User: What is the target, and where does the binder sit?

The target sequence: MVDASKNILLSAISRIKGGIRINEIGHYIETEARKKGYLVIKNLGGHGLGKALHEEPFDLLNYKDPNDKRRFRKGTVVAIETFINTHSTLAIEQADGFTLLGNKGGFAVQHEHTLVVTDDKPIILTAVD

The starting nanobody: QVQLVETGGGLVQPGGSLKLSCAASGSISSFYSVGWYRQAPGKQRELVATMLRRRPPLSEDSVKGRFTISRDNAKNTVYLQMNSLKPEDTAVYYCNARPYGQPFNGYWGQGTQVTVSS

Predicted structure:
């Protein structure tokens, strides 16, 4: 369901603050998706923002990379993106330059928010009432 | 801007082997991912194998154990070793390199034809 992706994103965001490991948020996203019978797309992810469209931290994954020791830092701006799918774990770009297919088909849902990392609750810049 | 050029395709009998190379015009060592994709006529592009930064290689189930992706960062080159080739592996094979985890921010080669036929 579309609501699952949105709820997982918001719940993951609520756990983000300075000093939290990036891969623990990825782990949380995958764990919550699996509880609902979904998979995460593993070759897409979120990133930092700033003076450049893409800045550190890169590779804000929807799963735990056990070699990723990075932590969120207070004052950084990040895009957190959830990519869940019913059947696939990899996204395949098509030659038309705008179509994505799952490697095993299925239905995909993507949600994202841009936020500022704080010492407590993040400030969601893309929130809608 | 990075240019990618694939080489090593050709005609091979079933059970044979080929090694594809993808030469990049600049450094791709820090890229989010590199990968090999294929597309047969009238079909959609599919993943063959990919290597995300700091991650072990991932392969599509249909080629797992037969195809191996690797890279040589000093040469800015990505490889695909293809063993035990089958007629269903016939396709144009494309190299892809993505600097970031967002879609459609990567670079694609022009492709190399692999034909598996007796």
């Amino acid at each position: 369901m579309v609501d699952a992706s949105k709820n997982i994103l918001l719940s993951a965001i609520s756990r983000i603050k300075g000093g939290i490991r990036i891969n623990e948020i990825g782990h949380y996203i995958e764990t919550e998706a699996r509880k609902k019978g979904y998979l995460v797309i593993k070759n897409l992810g979120g990133h930092g923002l700033g003076k450049a469209l893409h800045e550190e931290p890169f590779d804000l994954l929807n799963y735990k990379d056990p070699n990723d020791k990075r932590r969120f830092r207070k004052g950084t701006v990040v895009a957190i993106e959830t990519f869940i799918n019913t059947h696939s774990t990899l996204a395949i770009e098509q030659a038309d330059g705008f179509t994505l297919l799952g490697n095993k088909g299925g239905f995909a849902v993507q949600h994202e928010h841009t936020l500022v990392v704080t010492d407590d609750k993040p400030i969601i810049l893309t929130a809608v009432d | 801007q990075v240019q990618l050029v694939e080489t090593g395709g050709g005609l091979v009998q079933p059970g044979g082997s080929l090694k594809l190379s993808c030469a990049a015009s600049g450094s791709i060592s820090s890229f989010y991912s590199v990968g090999w994709y294929r597309q047969a006529p009238g079909k959609q592009r599919e993943l063959v194998a990919t290597m995300l930064r700091r991650r072990p290689p991932l392969s599509e189930d249909s080629v797992k154990g037969r195809f191996t992706i690797s890279r040589d960062n000093a040469k800015n080159t990505v490889y695909l070793q293809m063993n035990s080739l089958k007629p269903e592996d016939t396709a144009v094979y494309y190299c892809n390199a993505r600097p970031y985890g967002q879609p459609f921010n990567g670079y694609w080669g022009q492709g190399t034809q692999v034909t598996v036929s007796s």

Expert: The target is methionine aminopeptidase 2 from Bacteroidota, possibly just one domain. Its site combines loop residues, including Asn43 to Gly45, Phe58 and Asp59, with strand residues such as Glu93 and Leu100. The nanobody meets it with all three CDR loops and some framework. Numbering runs sequentially along each chain, not by an antibody scheme. All structures and binding outcomes here are computed, not measured.

User: True or false: Tyr100 to Phe with Pro103 to Arg, both in the binder's CDR3, weakens binding.

Expert: True, predicted binding is weaker. Originally Tyr100 rests against target His54 and Phe58, and Pro103 against target Leu44 and Leu100. Arginine may suit those leucines poorly, but the variant's placement is uncertain and neither substitution is isolated. The starting design remains the baseline.

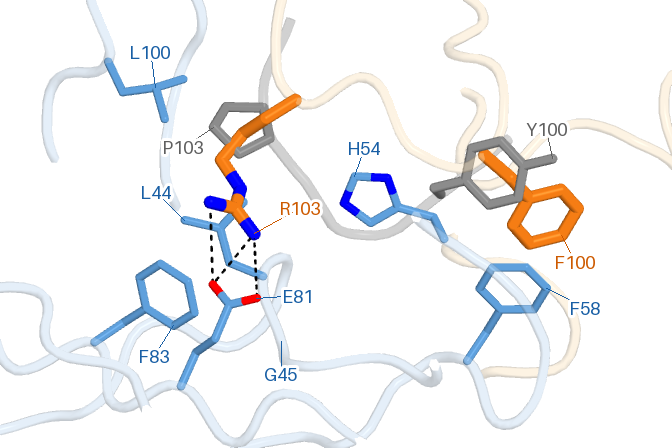
Tyr100 to Phe and Pro103 to Arg near target Leu44, His54, Phe58 and Leu100, with old side chains gray, new ones orange and target residues blue. These views use one predicted model apiece and draw its polar contacts as dashes; the text counts only contacts that most of the models share.

User: Does Tyr32 to Phe in CDR1, with Arg54 to Asn in CDR2, loosen the hold on the target?

Expert: No, the predicted hold is firmer. Phe32 keeps tyrosine's contacts with target Asn43, Asp59 and Leu61 and adds Leu44 and Gly45. Arg54 sits near the like-charged target Arg70, whereas Asn54 has no steady partner. Closer packing or relieved repulsion could be responsible. Both substitutions enter the baseline.

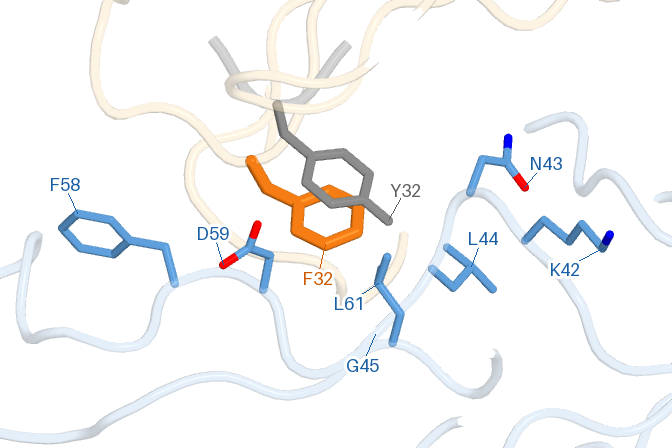
Tyr32 to Phe beside target Asn43, Leu44, Gly45, Asp59 and Leu61.

User: Hypothetically, would Phe104 to Ile in CDR3 make binding worse or better?

Expert: Much worse, as modelled. Phe104 lies against target Glu93 and Gly97 through Leu100, and its backbone hydrogen-bonds to Glu93. Isoleucine touches only target Phe98, suggesting that this patch needs a broad, flat ring. The baseline stands.

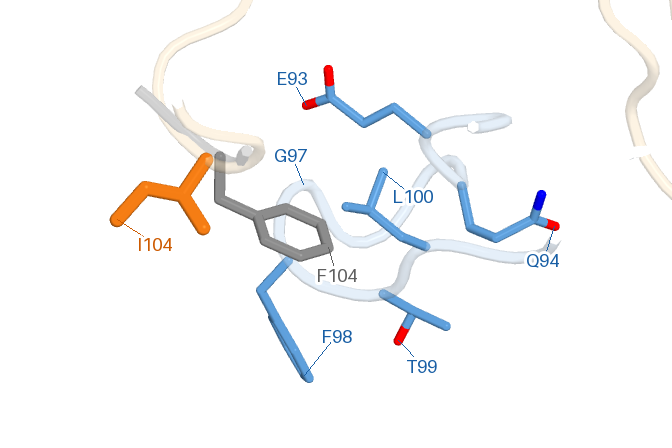
Phe104 to Ile beside target Glu93 and Gly97 through Leu100.

User: Good or bad for binding: Leu52 to Lys in CDR2 with Gly101 to His in CDR3?

Expert: Very bad, the prediction says. In the baseline, Leu52 touches target Asn43, and Gly101 makes a backbone-to-backbone hydrogen bond with target Gly45. The variant has no reliable pose, so contacts cannot say which substitution hurts. Neither is kept.

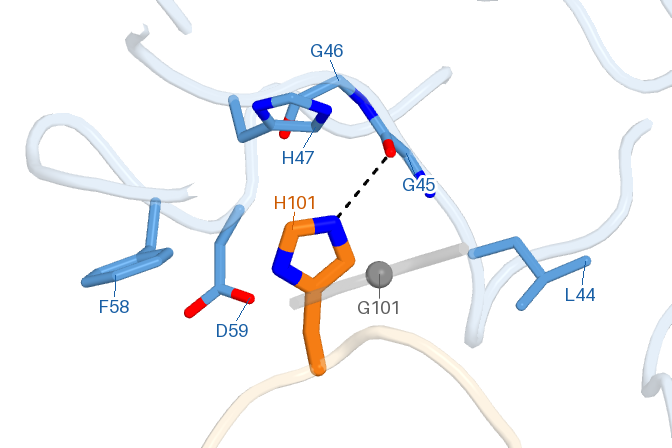
Gly101 to His near target Leu44 through His47, Phe58 and Asp59.

User: True or false: Arg53 to His in CDR2 makes a weaker binder.

Expert: True, far weaker in the prediction. Arg53 forms a salt bridge with target Glu56 in this baseline. Histidine, shorter and mostly neutral, leans on target Phe58 instead, and the binder's framework loses contact with target Gln94 and Leu101. The missing charge pair is a likely cause, and arginine stays.

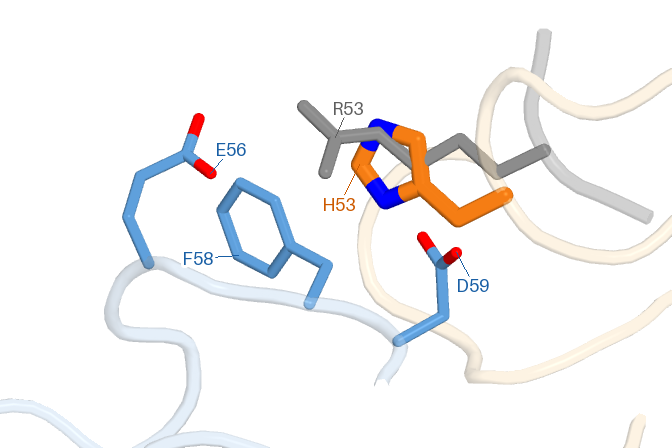
Arg53 to His near target Glu56, Phe58 and Asp59.

User: Does Gly101 to Phe reduce the binder's grip?

Expert: Yes, the computed grip falls sharply. In place of glycine's hydrogen bond to target Gly45, the ring contacts target Asn43 through Gly45, Asp59 and Leu61. Meanwhile the binder's Phe32 loses target Asn43 and Leu61, so the two rings may compete for space. The variant is dropped.

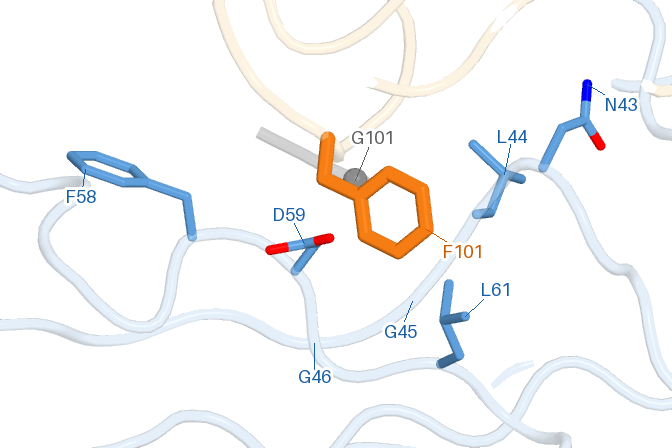
Gly101 to Phe among target Asn43 through Gly46, Asp59 and Leu61.

User: Would Leu58 to Phe in CDR2 be worse or better?

Expert: Much worse, by prediction. Leu58 only grazes target Lys42 and Leu90. A larger ring may not fit there, but the variant cannot be placed with confidence, so contacts offer no explanation. Leucine remains.

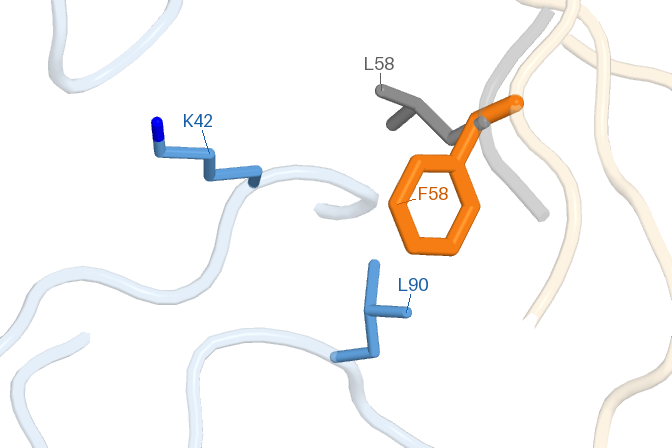
Leu58 to Phe near target Lys42 and Leu90, with the variant overlaid on the baseline's pose.

User: Is Tyr100 to His good or bad for binding?

Expert: Neither; predicted binding is about the same. In this baseline Tyr100 just brushes target His54, while histidine packs against target His54 and Phe58. The added contact brings no evident benefit, and the baseline is unchanged.

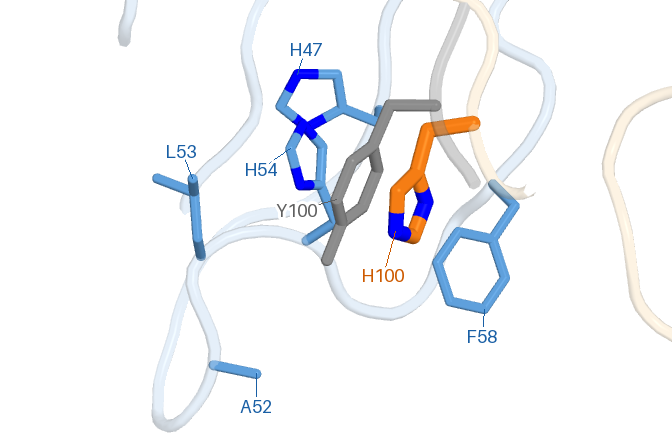
Tyr100 to His near target His47, His54 and Phe58.

User: True or false: Gly101 to Val weakens binding.

Expert: False, it is predicted to strengthen it. Valine packs against target Asn43 through Gly45, Asp59 and Leu61, and the backbone hydrogen bond shifts from target Gly45 to Asp59. In CDR2, Asn54 gains a hydrogen bond to target Asp65 as Arg55 loses its salt bridge there. Valine reaches the same residues as phenylalanine, so its compact size probably makes the difference. This becomes the baseline.

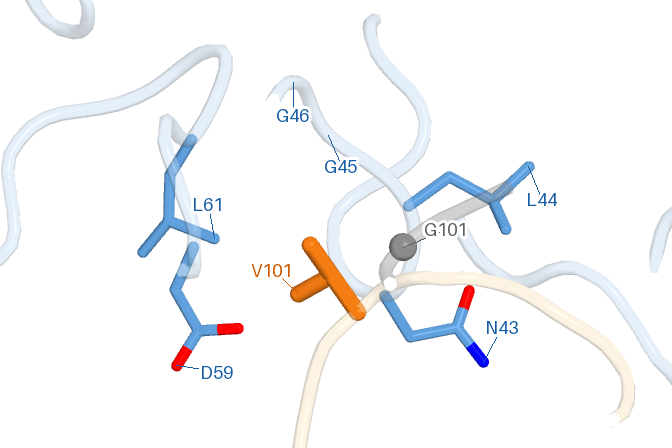
Gly101 to Val among target Asn43 through Gly46, Asp59 and Leu61.

User: Does Leu58 to Thr with Tyr100 to Leu loosen the hold?

Expert: Yes, the modelled hold is much looser. The baseline now has Leu58 against target Leu90, and Tyr100 against target Phe58 and Asp59. Threonine offers less nonpolar surface and leucine lacks a ring, but with no dependable pose and two substitutions, the cause is unresolved. Both are discarded.

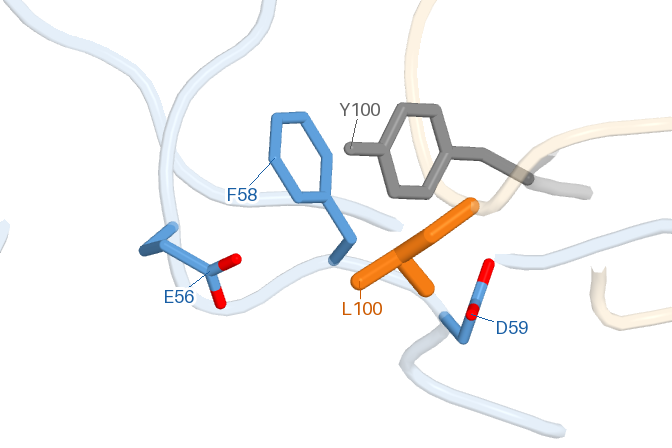
Tyr100 to Leu near target Glu56, Phe58 and Asp59, with the variant overlaid on the baseline's pose.

User: Would Tyr100 to Asn make binding worse or better?

Expert: Better, as computed. Asparagine keeps tyrosine's contact with target Phe58, gives up the one with Asp59 and adds none. Contacts do not explain the gain, though a ring appears unnecessary here. Asn100 joins the baseline.

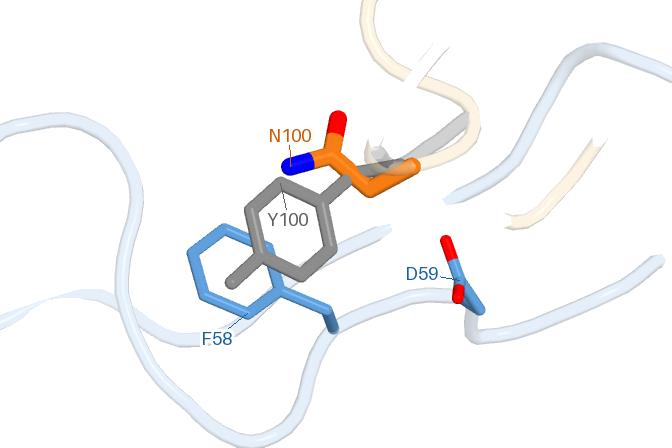
Tyr100 to Asn beside target Phe58 and Asp59.

User: Good or bad: Phe104 to Tyr?

Expert: Neither, with predicted binding roughly level. Tyrosine keeps the backbone hydrogen bond to target Glu93 and most of the ring's packing, and adds hydrogen bonds to the target backbone at Gln94, Phe98 and Thr99. These may only repay the cost of taking a hydroxyl out of water. Phe104 stays.

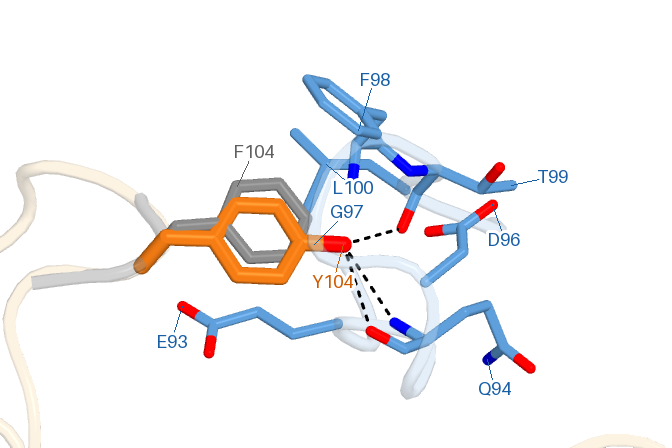
Phe104 to Tyr beside target Glu93, Gln94 and Gly97 through Leu100.

User: True or false: Val101 to Gly gives a weaker binder.

Expert: True, the modelled loss is large. Glycine recovers the hydrogen bond to target Gly45 but gives up valine's packing on target Asn43 through Gly45 and Asp59, along with its bond to Asp59. The binder's Asn54 also loses target Asp65. This supports the idea that the space needs filling, and valine is retained.

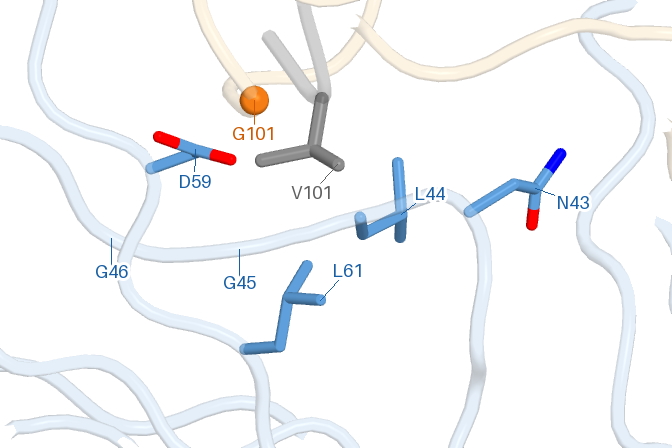
Val101 to Gly among target Asn43 through Gly46, Asp59 and Leu61.

User: Does Phe104 to Thr reduce the hold on the target?

Expert: Yes, the expected hold is reduced. Threonine touches only target Glu93, losing the backbone hydrogen bond and the packing along target Gly97 through Leu100. The neighboring Pro103 also slips off target Leu100. Like isoleucine, threonine seems unable to replace a ring, so the baseline holds.

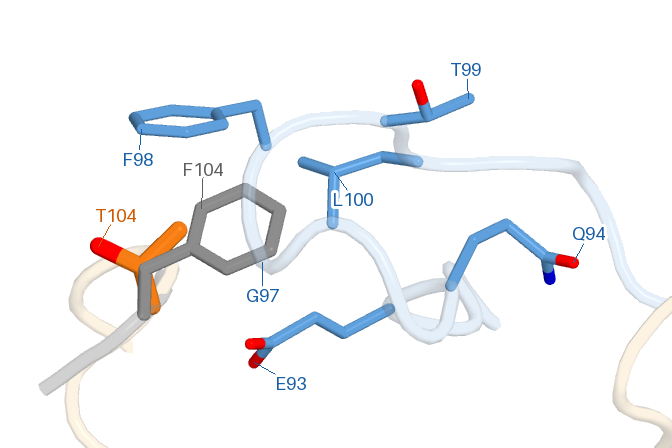
Phe104 to Thr beside target Glu93 and Gly97 through Leu100.

User: Hypothetically, is Arg55 to Glu in CDR2, with Pro103 to Trp, worse or better?

Expert: Far worse in the prediction. Glu55 turns a like-charge encounter with target Lys42 into a salt bridge and still touches target Tyr63. But Trp103 finds no steady contact where proline meets target Leu44 and Leu100, and the binder's Arg98 and Phe104 lose their bonds to target Glu93. Disruption of CDR3 may outweigh the new charge pair, though neither substitution is tested alone. Neither carries forward.

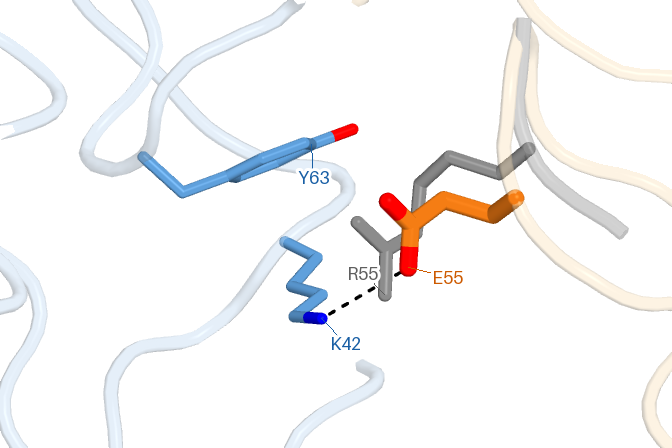
Arg55 to Glu near target Lys42 and Tyr63.

User: Is Phe32 to Asn good or bad for binding?

Expert: Very bad, as modelled. Phe32 rests on target Asn43 and Leu61, whereas asparagine sits against target Phe58 and Asp59. CDR2 rearranges too, with Arg53 switching from target Asp59 to Glu56 and Asn54 losing its bond to target Asp65. The ring may help seat both loops, and it stays.

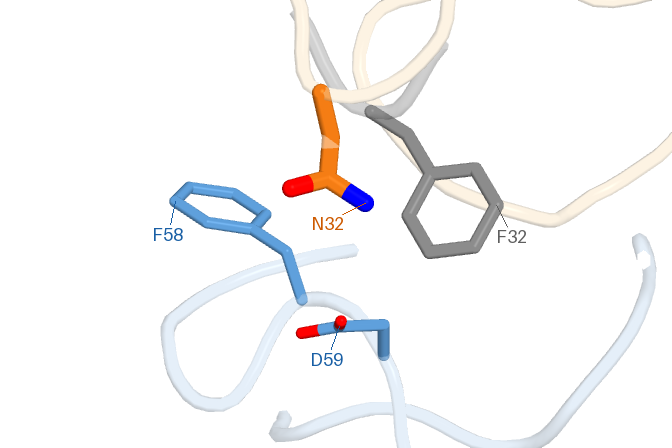
Phe32 to Asn near target Phe58 and Asp59, with the baseline overlaid on the variant's pose.

User: True or false: Arg53 to His weakens the current baseline.

Expert: True, predicted binding drops steeply. Arg53 now pairs with target Asp59, while histidine makes no lasting contact, and the adjacent Asn54 loses its hydrogen bonds to target Asp65 and Asn67. The result in both backgrounds suggests a need for a long, positive side chain. Arginine is kept.

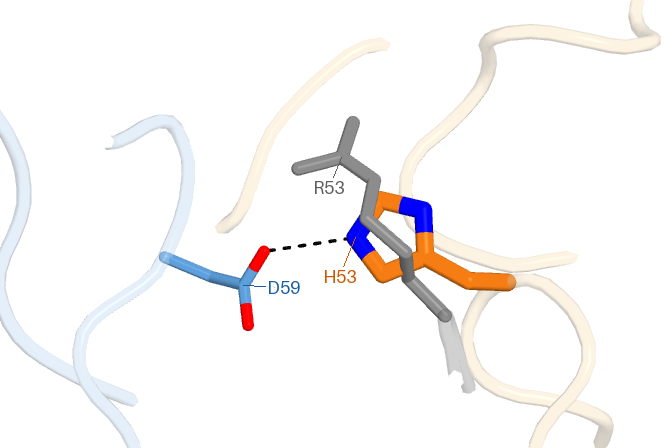
Arg53 to His near target Asp59, with the baseline overlaid on the variant's pose.

User: Does Val101 to Gln loosen the binder's grip?

Expert: Yes, the computed grip is far looser. Glutamine keeps most of valine's contacts and adds hydrogen bonds to the target backbone at Gly46 and Asp59, but loses target Asn43. Confining a longer, flexible, polar side chain may cost more than those bonds return. Valine stays.

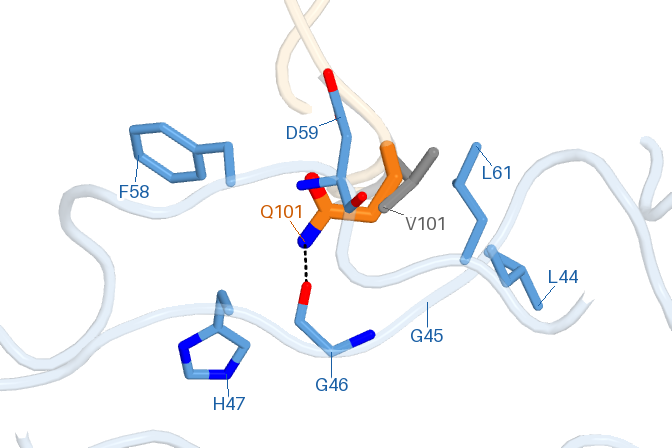
Val101 to Gln among target Leu44 through His47, Asp59 and Leu61.

User: Which design is best overall?

Expert: The one carrying Tyr32 to Phe, Arg54 to Asn, Tyr100 to Asn and Gly101 to Val. It is predicted to bind far better than the start, with a confidently modelled interface.

Its sequence is: QVQLVETGGGLVQPGGSLKLSCAASGSISSFFSVGWYRQAPGKQRELVATMLRNRPPLSEDSVKGRFTISRDNAKNTVYLQMNSLKPEDTAVYYCNARPNVQPFNGYWGQGTQVTVSS

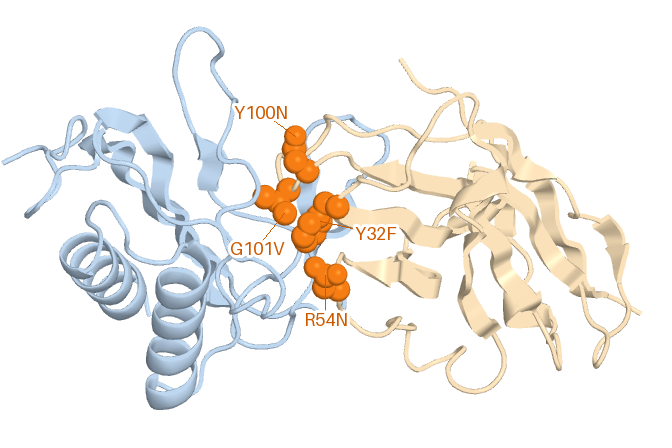
The final complex, with the target pale blue, the binder pale orange and side chains that differ from the start as orange spheres.

User: What does this target want from a binder?

Expert: The predictions favor a compact, nonpolar valine at binder position 101, between target Asn43 through Gly45 and Asp59. They favor an aromatic ring at 104, Phe or Tyr, along target Glu93 and Gly97 through Leu100, and Phe at 32 against target Asn43 and Leu61. Position 53 prefers arginine, which can reach target Asp59 or Glu56, while 100 does well with a small, polar asparagine beside target Phe58.

The evidence is less direct for the binder's Asn54 by target Asp65 and Asn67, and Pro103 against target Leu44 and Leu100, since neither position is changed alone. The binder's Arg98 and its framework contacts are never varied.

The predictions disfavor Gly, Phe or Gln at 101, Ile or Thr at 104, Asn at 32, His at 53 and Phe at 58. Extra hydrogen bonds or contacts alone do not ensure better predicted binding; a side chain that fits without displacing its neighbors appears to matter more.